Interviewer: The target is an anti-sigma regulatory factor (Ser/Thr protein kinase) from Pseudonocardia.

Target sequence: MTSIGTATTEGDAAGGHVCWSYGPAPDAPAGVRRRLGPVLEAWRVEGETAEDVLLVVTELVANVVDHAGTPFEITLHREPGVLHVFVRDGCREVPEPRGMDPRSSRGRGLLVVQAVCRDWGYELHDADDPGKTVHAELAA

Starting binder: QRRRRRRFNWEDLRELFMDMHQDIDFTEEERQLIQEAWERLDRMYEEADDEEEREEVRRAMIDVLKEMLEIEKERLRRRQ

Every structure and binding outcome here is a computer prediction, not a measurement.

The first candidate makes the binder mutations F8W and L16E. What happens?

Designer: Loop residue F8 lies against the target's L111, Q114 and A115, and L16, in helix 1, also meets L111. The candidate ranks far lower. W8 keeps the same partners, while E16 pairs with target R98 but puts a charge beside L111. That charge or the bulkier ring may suit this greasy patch poorly.

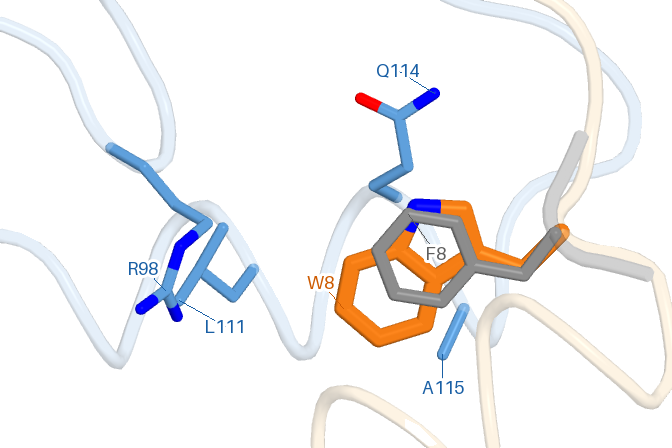
F8W near target R98, L111, Q114 and A115, with the old side chain gray, the new one orange and target residues blue. These views use one predicted model apiece and draw its polar contacts as dashes; the text counts only contacts that most of the models share.

Interviewer: What about L16Q with D63S?

Designer: L16 covers target L111, and D63, in helix 3, sits near the like-charged target E48. This also ranks far lower. S63 hydrogen-bonds to E48, but binder R59 loses its salt bridges to target E48 and D52. Q16 still reaches L111, where a polar group is probably a poor substitute for leucine.

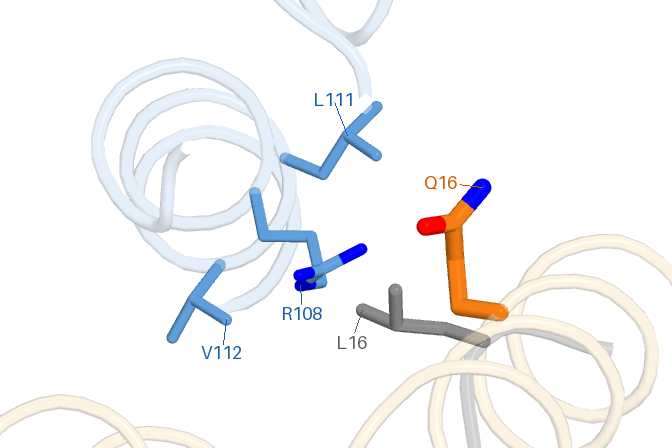
L16Q with target R108, L111 and V112.

Interviewer: And Q1S, D19L and E72G together?

Designer: Q1 makes a backbone hydrogen bond with target L124, D19 has no lasting contact, and E72, in helix 3, touches target S105 and pairs with R108. The result ranks lower. L19 finds target P102, but S1 loses the backbone bond and G72 contacts nothing. Either loss could matter.

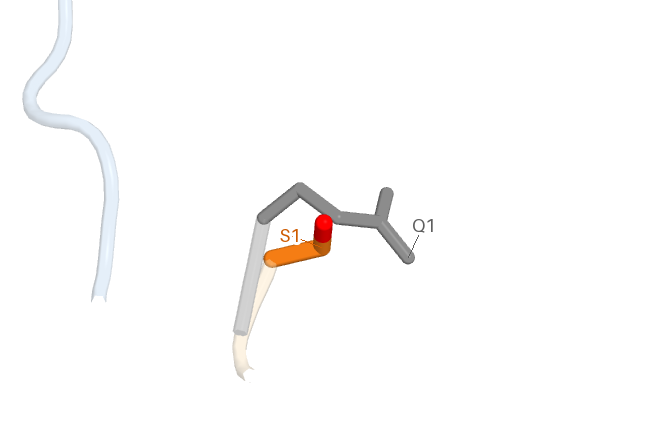
Q1S, with no target residue close enough to draw.

Interviewer: How do R3G and R5K fare?

Designer: Both sit in the binder's strand, whose backbone pairs with target Y122 and W120. R3 also leans on Y122, while R5 touches target Q114 and W120 and bonds to P95 and E96. The candidate ranks higher and becomes the current lead. The backbone pairing survives, K5 lets go of P95 and E96, and binder L16 gains target V112. The contacts don't clearly explain the gain.

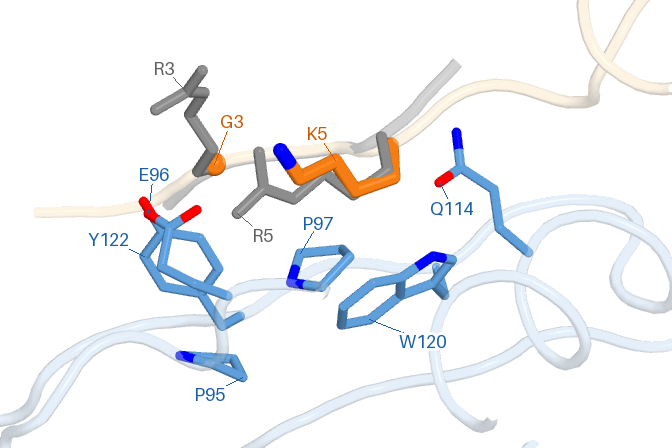
R5K and R3G with target P95, E96, P97, Q114, W120 and Y122.

Interviewer: From that lead, what do R6F and E72L do?

Designer: Loop residue R6 bonds to target Q114 through its backbone, and E72 pairs with target R108. They rank lower. F6 keeps the backbone bond, and L72 touches S105 and R108 but cannot form a salt bridge, which is the likelier cost.

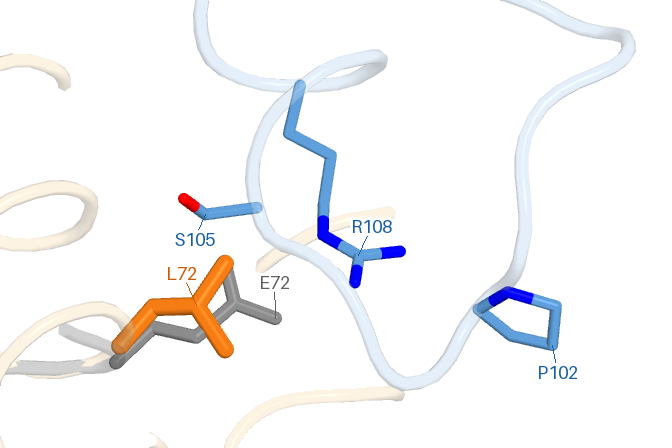
E72L with target P102, S105 and R108.

Interviewer: Suppose it's R59Y with E72F.

Designer: From helix 3, R59 pairs with target E48 and D52, and E72 with R108. This ranks far lower. The binder's placement is too uncertain to read contacts from, though removing charge pairs at both positions plausibly unsettles the helix against the target.

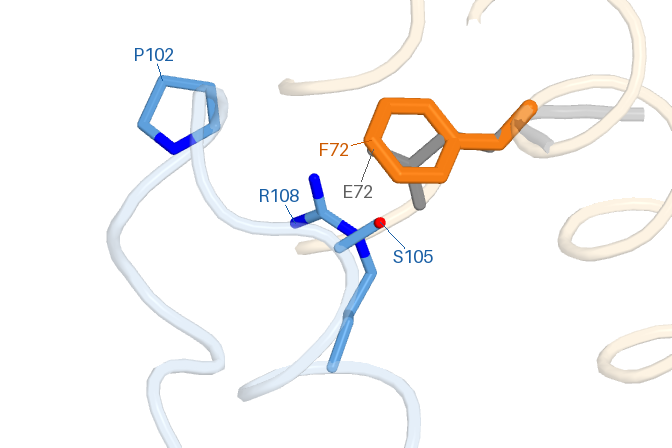
E72F, laid onto the earlier design's pose, with target P102, S105 and R108.

Interviewer: What comes of K5L, I24Q and R59E?

Designer: K5 rests on target Q114 and W120, loop residue I24 on R108, and R59 bridges to E48 and D52. The ranking is far lower. L5 trades Q114 for target P97, while Q24 and E59 of the binder lose contact. An acid facing the target's acids is a likely problem, but the mutations aren't separated.

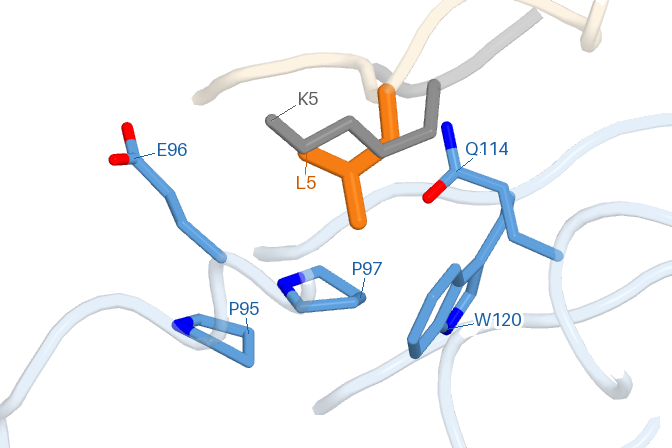
K5L with target P95, E96, P97, Q114 and W120.

Interviewer: Next come D23Y and L76E.

Designer: In the current lead, D23 in helix 1 only grazes target R108, and L76 in helix 3 grazes S105. The pair ranks higher and is carried forward. E76 hydrogen-bonds to the side chain and backbone of S105, Y23 brushes P102 and R108, and binder D19 now pairs with R108. A polar partner probably suits that serine better than leucine does.

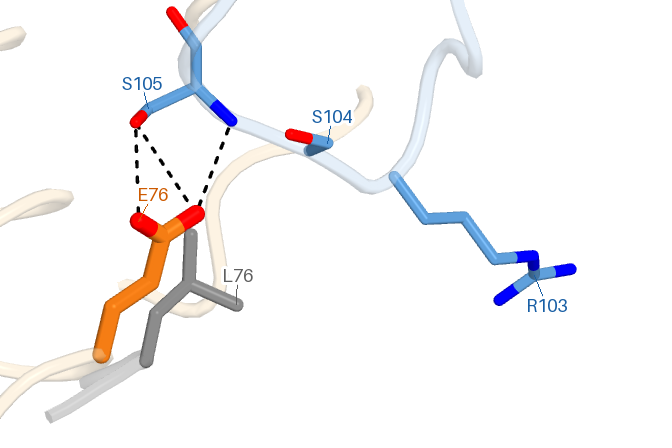
L76E with target R103, S104 and S105.

Interviewer: How about Q1R and E15D?

Designer: Q1 has its backbone bond to target L124, and E15, in helix 1, has no regular partner. The ranking is about level, so the lead stays. R1 keeps the bond and adds a salt bridge to target D126, while D15 stays out of contact. A charge pair at a flexible chain end may be worth little.

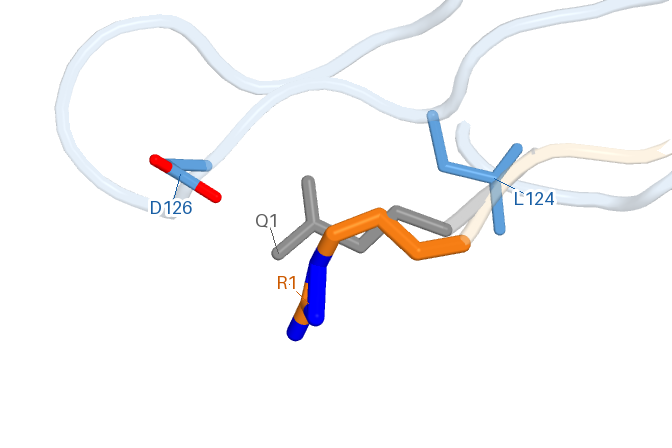
Q1R with target L124 and D126.

Interviewer: Take R7Q, A60G and E72D.

Designer: Loop residue R7 skims target C117 and R118, A60 in helix 3 has no stable contact, and E72 meets S105 and R108. This candidate ranks higher and takes over as the current lead. D72 keeps the R108 salt bridge with a shorter side chain, and Q7 and G60 add nothing visible. Binder D19 shifts from R108 to P102, and some other contacts disappear, so the reason is unclear.

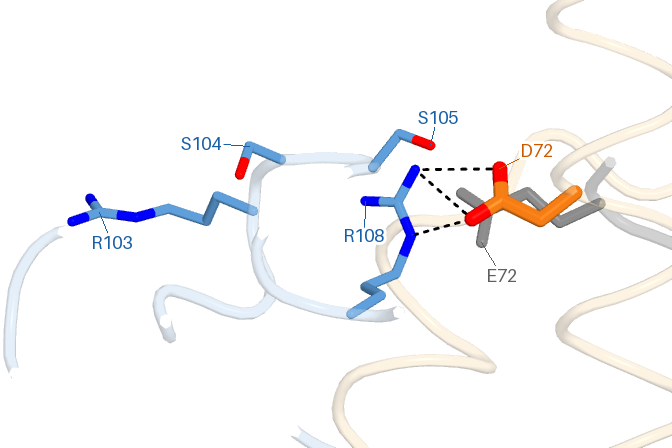
E72D with target R103, S104, S105 and R108.

Interviewer: What happens with R59E and K73E?

Designer: Binder R59 pairs with target E48 and D52, and K73, further along helix 3, with the target's E59. Reversing both charges ranks lower. Position 59 loses contact, and E73 sits beside the acid it used to attract. This acidic face of the target seems to want positive partners.

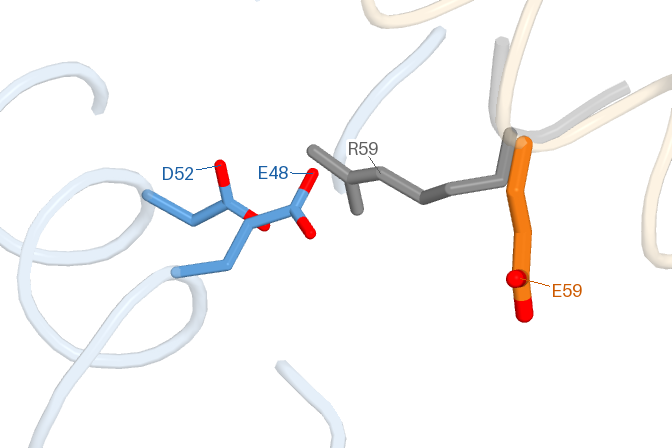
R59E with target E48 and D52.

Interviewer: And R4Y with E76Q?

Designer: In the lead, strand residue R4 forms a salt bridge with target D119 and a hydrogen bond with H135, while E76 rests against S105. The candidate comes out lower. Y4 keeps the H135 bond and lies along D119, W120 and G121 without the charge pair, and Q76 hardly reaches S105. Losing either charge could be responsible.

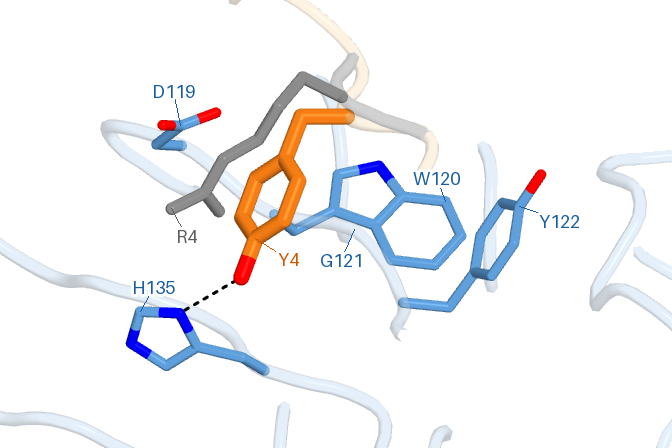
R4Y with target D119, W120, G121, Y122 and H135.

Interviewer: Where do D19Q and D63E land?

Designer: D19 touches target P102, and D63 is near target E48. They rank about even with the lead, which is kept. Q19 still meets P102, and E63 approaches E51 and D52 as well as E48. The extra like charges appear tolerated, perhaps because binder R59 and K66 offset them.

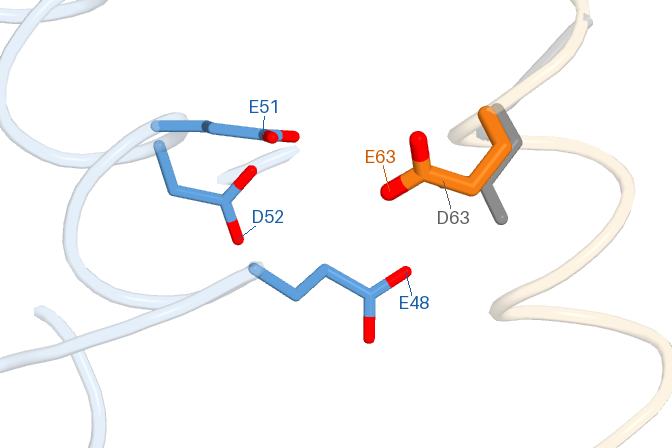
D63E with target E48, E51 and D52.

Interviewer: Consider F8M, L16H and I62L.

Designer: F8 lies on target Q114 and A115, L16 on L111 and V112, and I62, in helix 3, lightly meets A115 and V116. Together they rank far lower. M8 keeps its partners and L62 contacts A115, but H16 gives up V112 and bonds to target R98. Binder R6 also loses its Q114 bond. Each polar replacement of L16 accompanies a large drop, suggesting a need for a hydrophobic residue, though none is tested alone.

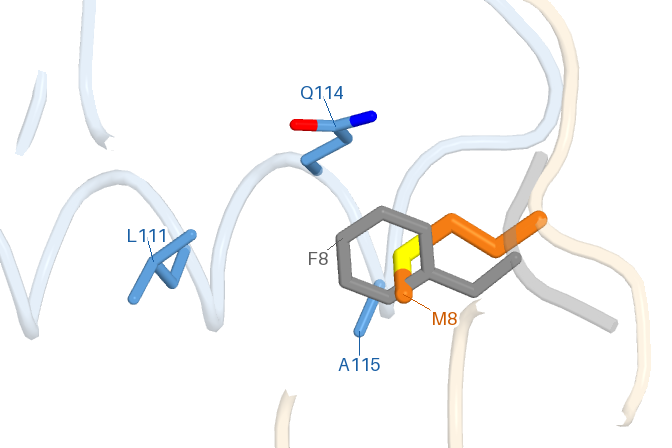
F8M with target L111, Q114 and A115.

Interviewer: What about L69V with D72R?

Designer: L69, in helix 3, nestles against target R108, G109 and V112, and D72 pairs with R108. This one falls far lower in rank. V69 keeps V112 and meets L55 but loses R108 and G109. R72 reaches the target's E59 and S105, yet sits near the positive R106. The shorter hydrophobic side chain and the reversed charge could both hurt.

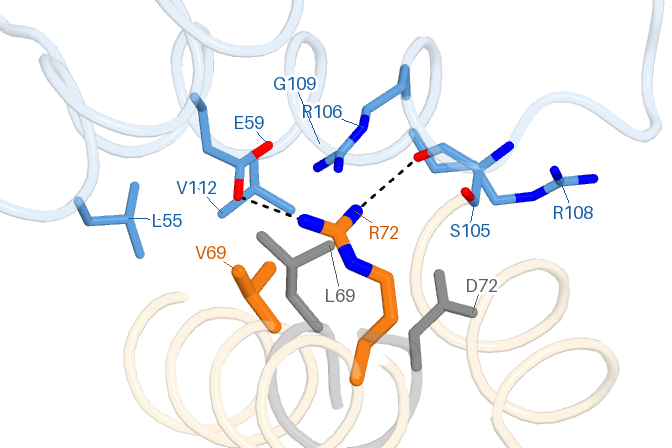
L69V and D72R with target L55, E59, S105, R106, R108, G109 and V112.

Interviewer: And K5L with D19V?

Designer: In this lead, K5 pairs with target E96 and touches M100, Q114 and W120, while D19 meets P102. The candidate ranks lower. V19 keeps P102, and L5 holds the strand pairing and gains P97 but loses E96 and M100. Binder M20 also slips off target R108. A long, positive side chain probably fits position 5 better.

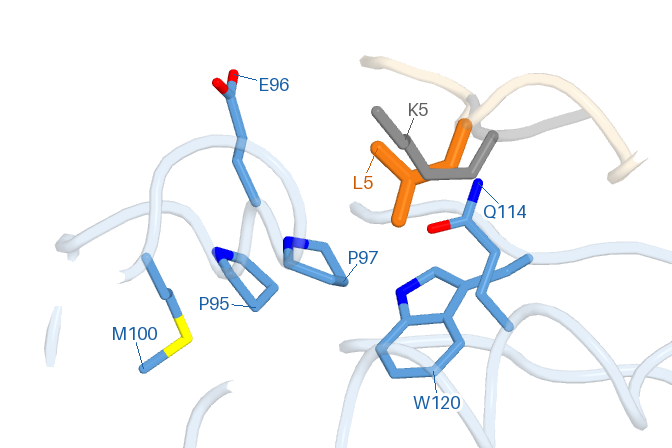
K5L with target P95, E96, P97, M100, Q114 and W120.

Interviewer: Which design comes out on top?

Designer: The lead carrying R3G, R5K, R7Q, D23Y, A60G, E72D and L76E. It ranks far higher than the start, with a confidently predicted interface.

Final binder: QRGRKRQFNWEDLRELFMDMHQYIDFTEEERQLIQEAWERLDRMYEEADDEEEREEVRRGMIDVLKEMLEIDKERERRRQ

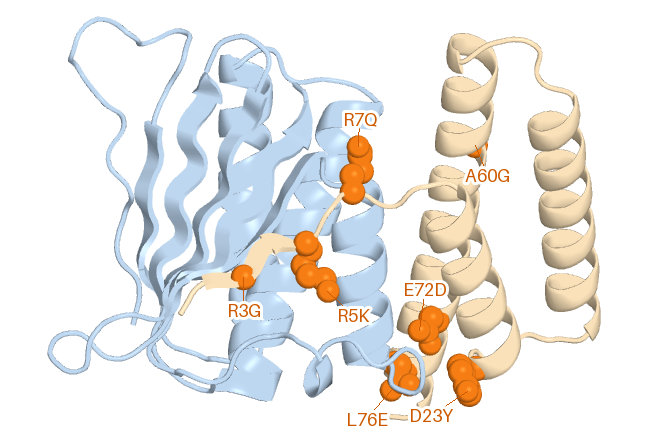
The whole final complex, with the target pale blue, the binder pale orange and side chains that differ from the start as orange spheres.

Interviewer: So what does this target want from a binder?

Designer: The predictions favor an N-terminal segment whose backbone pairs with target W120, Y122 and L124. Glycine suffices at binder position 3, while positive side chains at 4 and 5 suit target D119 and E96. They favor hydrophobic cover for the target helix around L111, V112 and A115, supplied by binder F8, L16, M20 and L69.

Along helix 3, they favor matched charges: binder R59, K66 and K73 opposite the target's E48, E51, D52 and E59, an acid at 72 for target R108, and glutamate at 76 beside S105. Binder Y23 lies by target P102 and R103, while positions 15 and 63 seem to tolerate either acid.

Avoid polar residues at binder position 16, leucine at 5, loss of the positive charge at 59 and loss of the acid at 72. Because the mutations come in groups, these recurring patterns are firmer guides than any single candidate.